Our starting design is a nanobody that sits against the strands and adjoining loops of its target, the UPF0235 protein BHK69_03685 from Alphaproteobacteria.

Here is the target: MPAWRESPDGLLLSVRLTPRGGRDGLDGVETLADGREVLKVRVRASPSDGEANAALVALLAKLLGLPRSRVTLVAGASARSKTVLLEGDSATLLARLAAFLAAG

And here is the nanobody: QVQLVESGGGLVRPGGSLRLSCAASGSVDSILLQGWYRQAPGKQRELVARITREGSTYYADSVKGRFTISRDNAKNAVYLQMNSLKPEDTAVYYCNAFTLGGTVTKYWGQGTQVTVSS

Structure prediction before any mutation:
């Protein structure tokens, strides 16, 4: 199961968030033991749900050139495994995400 | 297949209050995210408030502290309590939902007019 799902109205991301990570950034895609893929993300922010979640949303918005209103944490607010909706053309968003991952 | 019906709009004096309702029907279990947008004449549609399935909320800066979004899961309804209304809040307010079936799909209601005037 891939780390993202393309749709006409947006891109869904499966994210594994590491707070207190020393930096904000993407750490690539990891395949979990059950075969699911997740996008690994780290943020400097505290593990408190409000701070780390806000940092995740801000980082994704910045990297993908989206306003904050188009990036929503739709599931997993209290978990490290999270689902994020990115509103927009999913093919364009995925291409930007893939370029960041390839450059890294 | 989700249908969204807004109600509760109207004319109100500055400083007054209104409560908007958005009733959802159809495949409501697939809803990930619901929100309220508004569009004033000559302006772009803007996000006002948003609530996730888990209850997390977001507000535009222009409405923080004055508007409250809430969800009643039993009724499949989302509400926008609008207090301390200003003429600048005059707009058509639209309910919105994102659903996940096989794909992510966005739905809009038809809109409800809110007019804040002396």

Every structure and binding outcome we discuss is computed, and none comes from an experiment. Numbering runs sequentially along each chain, with no antibody scheme.

In CDR2, the binder's Arg50 hydrogen-bonds to target Ser69 and Thr72 and forms a salt bridge with Glu87, while binder Glu54 meets the backbone of target Gly76 and Ala77. In CDR1, Leu33 covers target Thr72 and Val74. In CDR3, Phe98 and Leu100 rest on target Leu85 and Leu12, respectively, and Val104 and Ile106's predecessor position aside, the loop's backbone hydrogen-bonds to target Ser7 and Asp9.

## Design 1: T52R and T103I

With T52R and T103I, predicted binding weakens sharply. Binder Thr52 originally grazes the target strand from Thr72 to Val74, and binder Thr103 rests on target Pro8. The variant cannot be placed reliably. Arginine may be too bulky beside that strand, but we cannot separate the mutations.

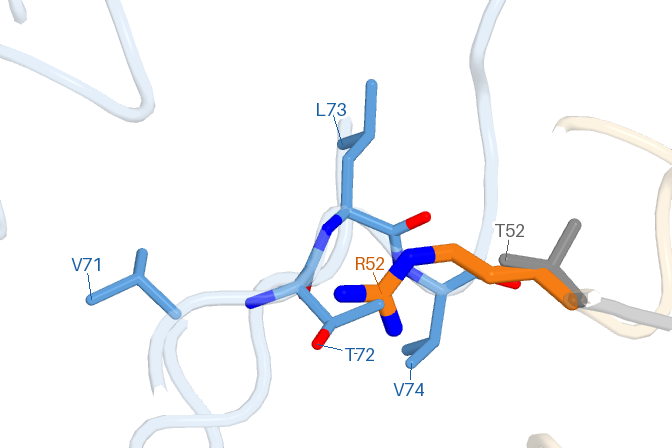
T52R overlaid on the earlier pose near target Val71 to Val74, with the old side chain gray, the new one orange and target residues blue. Here and below, any dashes link polar atoms that lie close in one sampled model; only those that persist from model to model count as bonds in the text.

## Design 2: R50K and K106I

Predicted affinity after R50K and K106I stands above that of the running best. Lysine keeps arginine's bonds to target Ser69, Thr72 and Glu87. Isoleucine keeps the hydrogen bond to target Asp9, which uses the binder's backbone and needs no charge. Binder Thr52 and Tyr58 gain contact with target Val74 and Thr72, respectively, suggesting that CDR2 settles closer. We carry both mutations forward.

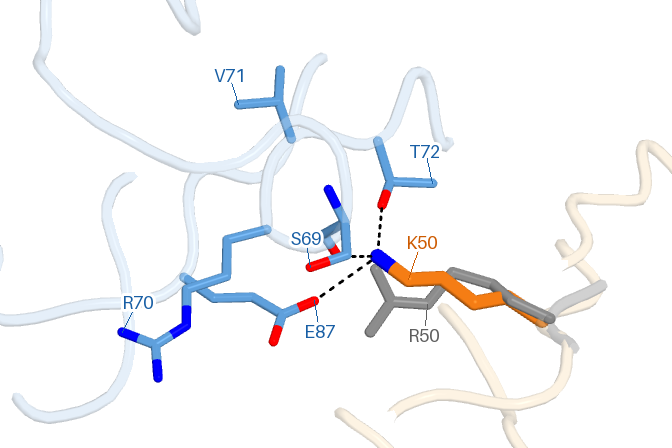
R50K beside target Ser69, Thr72 and Glu87.

## Design 3: E54K and F98R

So, the E54K and F98R variant versus the running best: the variant is predicted to bind far more weakly, with no dependable pose. Binder Glu54 probably accepts hydrogen bonds from the backbone of target Gly76 and Ala77, which lysine's side chain cannot do. We also remove the aromatic ring covering target Leu85.

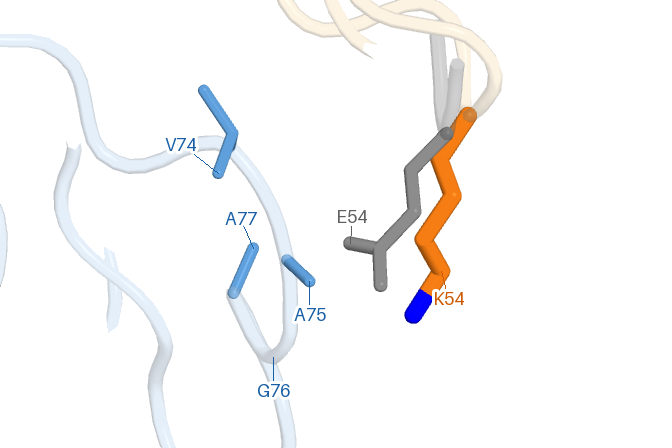
E54K overlaid on the earlier pose, near target Val74 to Ala77.

## Design 4: L33I and T105Y

There is reason to expect that L33I and T105Y make binding much weaker. Beforehand, binder Leu33 lies against target Thr72, and binder Thr105 only brushes target Asp9. Afterward, the placement is uncertain. Isoleucine's branching near the backbone or tyrosine's bulk could be responsible.

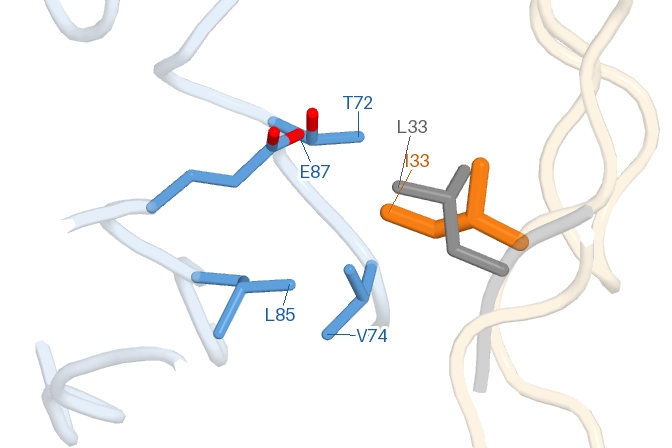
L33I among target Thr72, Val74, Leu85 and Glu87.

## Design 5: G102Y and I106H

With G102Y and I106H, modelled binding weakens. Tyrosine, like glycine before it, hardly reaches target Arg5. Histidine still touches target Asp9, but the backbone hydrogen bond goes, and binder Val104 loses its packing against target Ser7 and Leu85. This stretch of CDR3 seems to loosen.

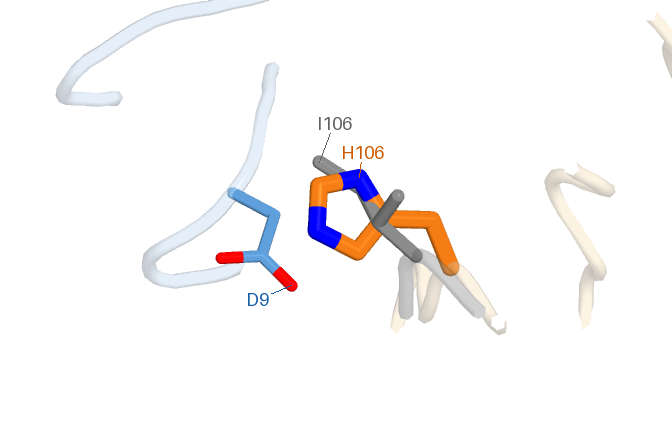
I106H beside target Asp9.

## Design 6: K50R and R53S

Computed affinity after K50R and R53S stands far below that of the running best, and no clear pose emerges. Yet arginine at binder position 50 makes the same bonds as lysine in our starting design, and binder Arg53 has no lasting target contact. The contacts do not explain this drop.

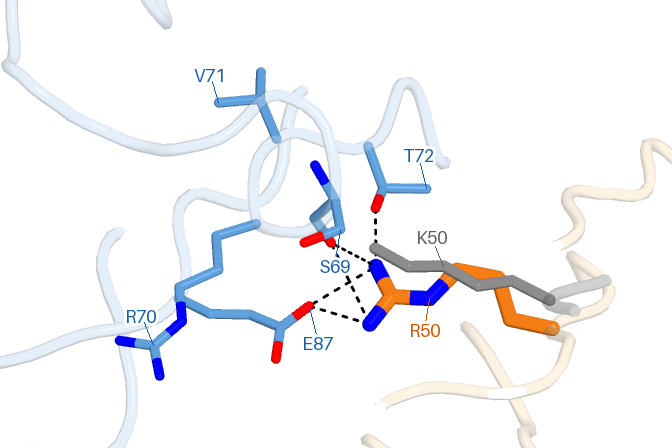
K50R beside target Ser69, Thr72 and Glu87.

## Design 7: E54Q and L100I

So, E54Q and L100I versus the running best: the variant is predicted to bind more weakly. Isoleucine preserves leucine's contacts with target Arg5 and Leu12. Glutamine, however, only skims target Ala75 to Ala77, losing the hydrogen bonds. Since its shape resembles glutamate's, we can infer that this loop may prefer a negative charge.

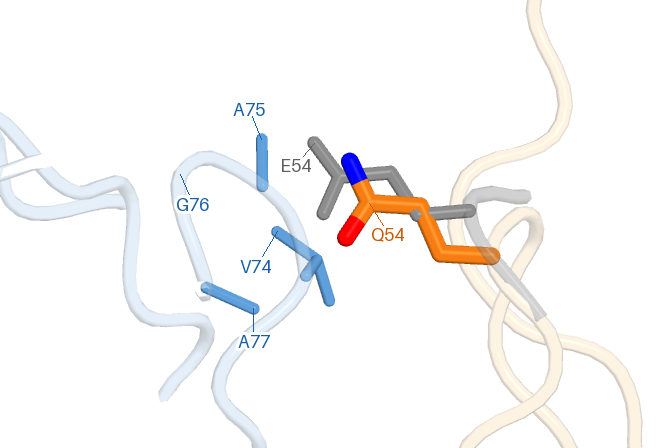
E54Q near target Val74 to Ala77.

## Design 8: L33V and I106R

We can expect L33V and I106R to make binding neither appreciably stronger nor weaker. Valine trades contact with target Thr72 for Val74, and arginine keeps the backbone bond to target Asp9. Binder Leu32 gains target Val74, while binder Val104 loses target Leu85. These shifts may cancel, and we keep neither mutation.

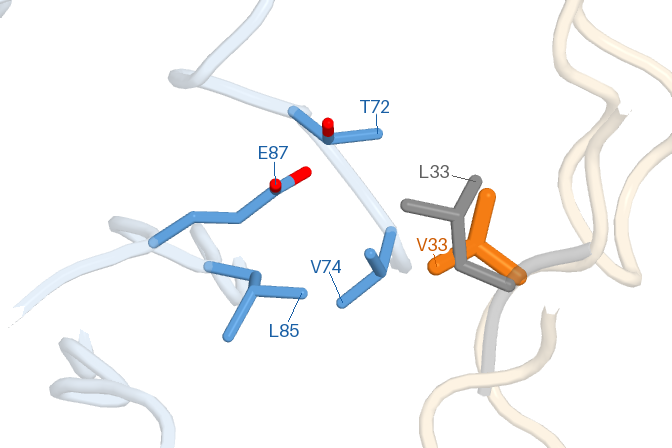
L33V among target Thr72, Val74, Leu85 and Glu87.

## Design 9: K50H and F98L

With K50H and F98L, predicted binding falls steeply, leaving no trustworthy pose. Histidine is shorter than lysine and mostly neutral, so it probably cannot maintain the salt bridge to target Glu87. Leucine also offers less surface than phenylalanine to target Leu85 and Glu87.

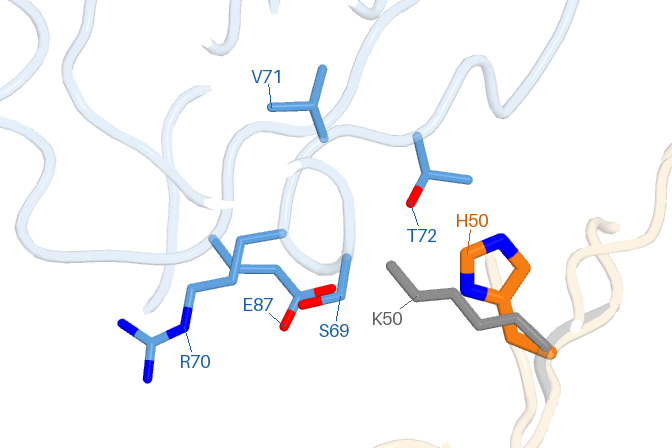
K50H overlaid on the earlier pose, near target Ser69, Thr72 and Glu87.

## Design 10: L100W and T103S

Predicted affinity after L100W and T103S stands above that of the running best. Tryptophan keeps leucine's contact with target Leu12 but gives up Arg5. Serine leaves target Pro8 and only grazes Arg5 to Ser7. Meanwhile, binder Leu33 gains target Leu85, and binder Val104 exchanges packing against target Ser7 for Gly10. A broad ring with a smaller residue nearby may seat CDR3 better on the hydrophobic strands. Both mutations join the running best.

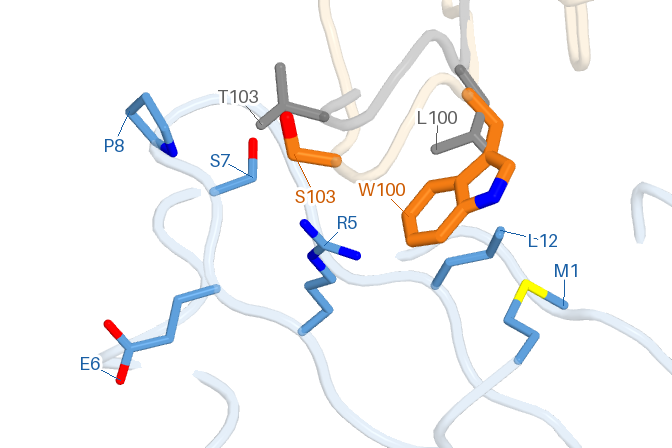
L100W and T103S near target Arg5 to Pro8 and Leu12.

## Design 11: T52S and F98N

So, T52S and F98N versus our new running best: the variant is expected to bind far more weakly, and its position is unresolved. Serine lacks threonine's methyl group beside target Val74, and asparagine replaces the ring over target Leu85 with a small polar group. Both plausibly cost hydrophobic contact.

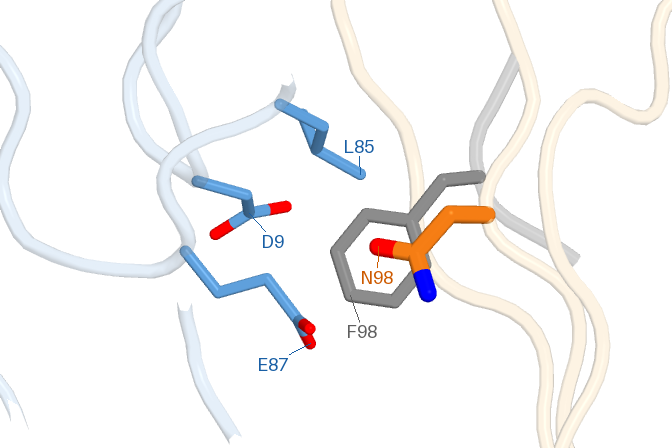
F98N near target Asp9, Leu85 and Glu87.

## Design 12: E54Y and F98L

There is reason to expect that E54Y and F98L make binding much weaker. No reliable complex emerges. Tyrosine is unlikely to reproduce glutamate's bonds to target Gly76 and Ala77, and leucine again removes the ring beside target Leu85. Either loss could matter.

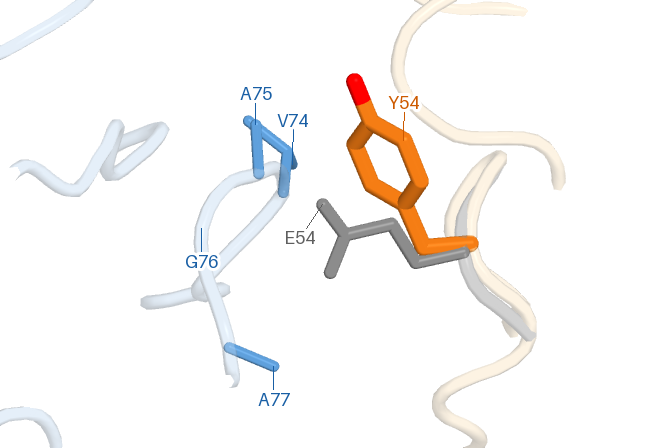
E54Y overlaid on the earlier pose, near target Val74 to Ala77.

## Design 13: L32P and I106K

With L32P and I106K, computed binding weakens greatly. Lysine retains the backbone bond to target Asp9. Proline, though, loses leucine's contact with target Leu12, and neighboring binder Leu33 leaves target Leu85. Binder Trp100 makes new contacts, apparently without compensating. A distorted CDR1 is a plausible cause, although proline is not tested alone.

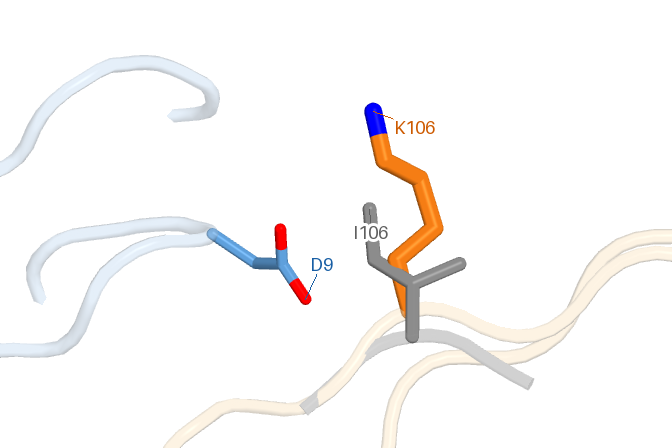
I106K beside target Asp9.

## Design 14: E54P and V104S

Modelled affinity after E54P and V104S stands far below that of the running best. Proline touches target Val74 but loses the bonds to Gly76 and Ala77. Serine gives up valine's backbone bond to target Ser7 and its packing against Asp9, Gly10, Leu11 and Leu85. Both CDR2 and CDR3 appear to lose an anchor.

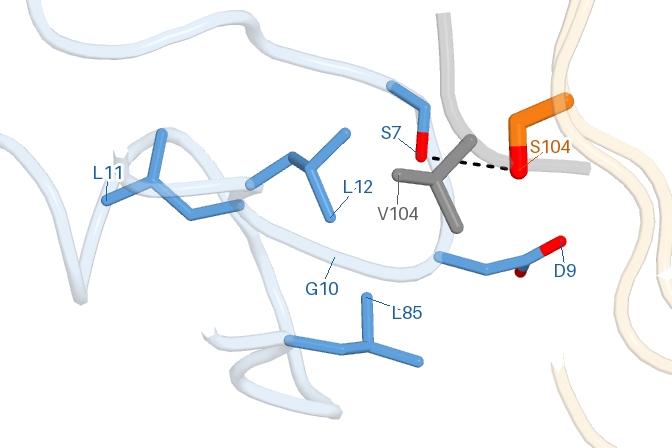
V104S near target Ser7, Asp9 to Leu12, and Leu85.

## Design 15: Y58H and F98R

So, Y58H and F98R versus the running best: predicted binding is far weaker. Histidine keeps tyrosine's contact with target Ser69. Arginine stays against target Leu85 and Glu87, even adding a salt bridge to the latter. But binder Leu32, Leu33 and Val104 lose target Leu12, Leu85 and Gly10, respectively. The new charge may unsettle the hydrophobic cluster around it.

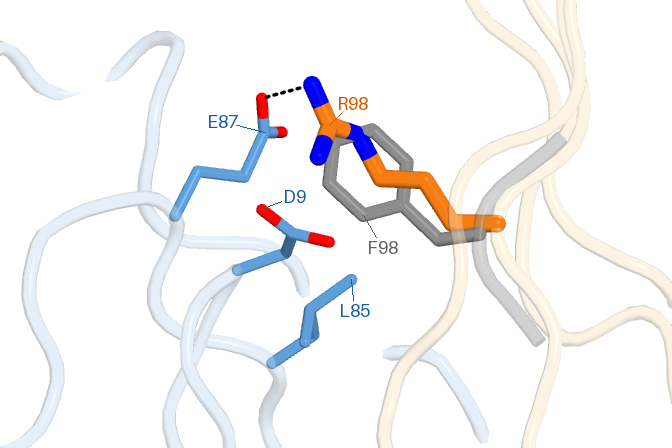
F98R near target Asp9, Leu85 and Glu87.

## Design 16: E54G and G102I

We can expect E54G and G102I to make binding much weaker, with no settled pose. Glycine leaves no side chain to bond with target Gly76 and Ala77. Binder Gly102 scarcely meets target Arg5, but isoleucine there might strain the CDR3 turn.

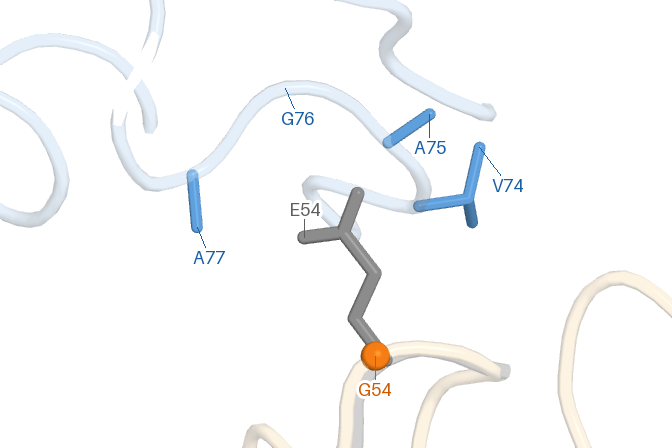
E54G near target Val74 to Ala77.

## Design 17: V104Y and I106H

With V104Y and I106H, predicted binding drops sharply. Tyrosine makes no consistent target contact, and histidine merely brushes target Glu87. The backbone bonds to target Ser7 and Asp9 disappear, while binder Trp100 picks up target Glu6, Ser7 and Leu11. CDR3 seems to shift, perhaps because tyrosine cannot fit valine's space.

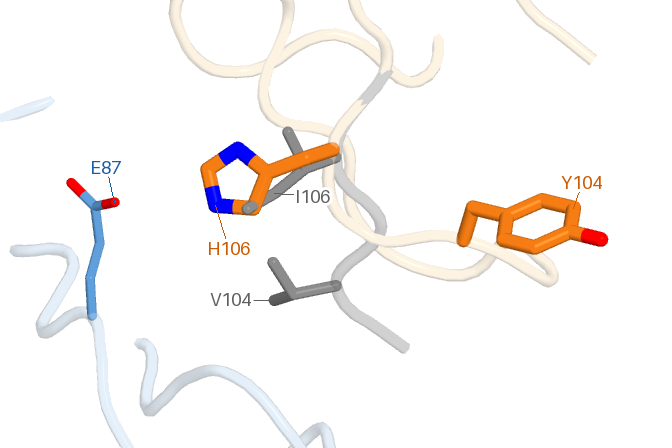
V104Y and I106H near target Glu87, with the old binder overlaid on the new pose.

## Design 18: E54W and V104Y

Expected affinity after E54W and V104Y stands far below that of the running best. Large rings replace the glutamate at target Gly76 and Ala77 and the valine nestled against target Gly10 and Leu85. Crowding and lost hydrogen bonds are plausible, but we have no reliable pose to check.

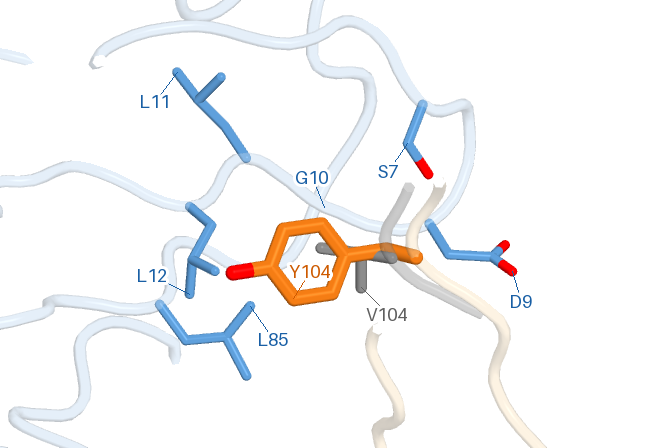
V104Y overlaid on the earlier pose, near target Ser7, Asp9 to Leu12, and Leu85.

## What this target wants

The overall best is design 10, which carries R50K, K106I, L100W and T103S. It is predicted to bind far better than the start, and its interface is modelled with confidence.

Here is its sequence: QVQLVESGGGLVRPGGSLRLSCAASGSVDSILLQGWYRQAPGKQRELVAKITREGSTYYADSVKGRFTISRDNAKNAVYLQMNSLKPEDTAVYYCNAFTWGGSVTIYWGQGTQVTVSS

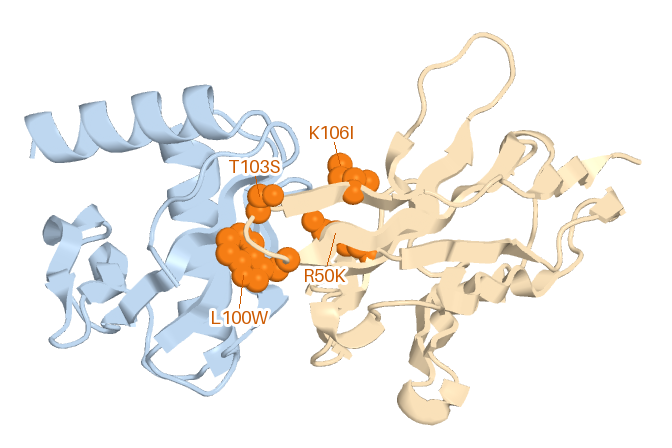
The whole final complex, with the target pale blue, the binder pale orange and side chains that differ from the start as orange spheres.

Because the mutations come in pairs, preferences at single positions remain inferences. The predictions favor a hydrophobic center, with binder Leu32 and Trp100 on target Leu12, and binder Leu33, Phe98 and a compact Val104 around target Leu85.

Beside it, they favor specific polar partners: lysine at binder position 50 for target Ser69, Thr72 and Glu87, and glutamate at binder position 54 for the backbone of target Gly76 and Ala77. They also favor keeping CDR3's backbone bonds to target Ser7 and Asp9. At binder position 106, isoleucine, lysine and arginine all preserve the Asp9 bond, while the histidine variants lose it.

On the binder, the predictions argue against replacing Glu54 or Phe98, putting proline at 32, or making 104 polar or bulky. Even a new salt bridge can accompany much weaker predicted binding when the surrounding packing is lost.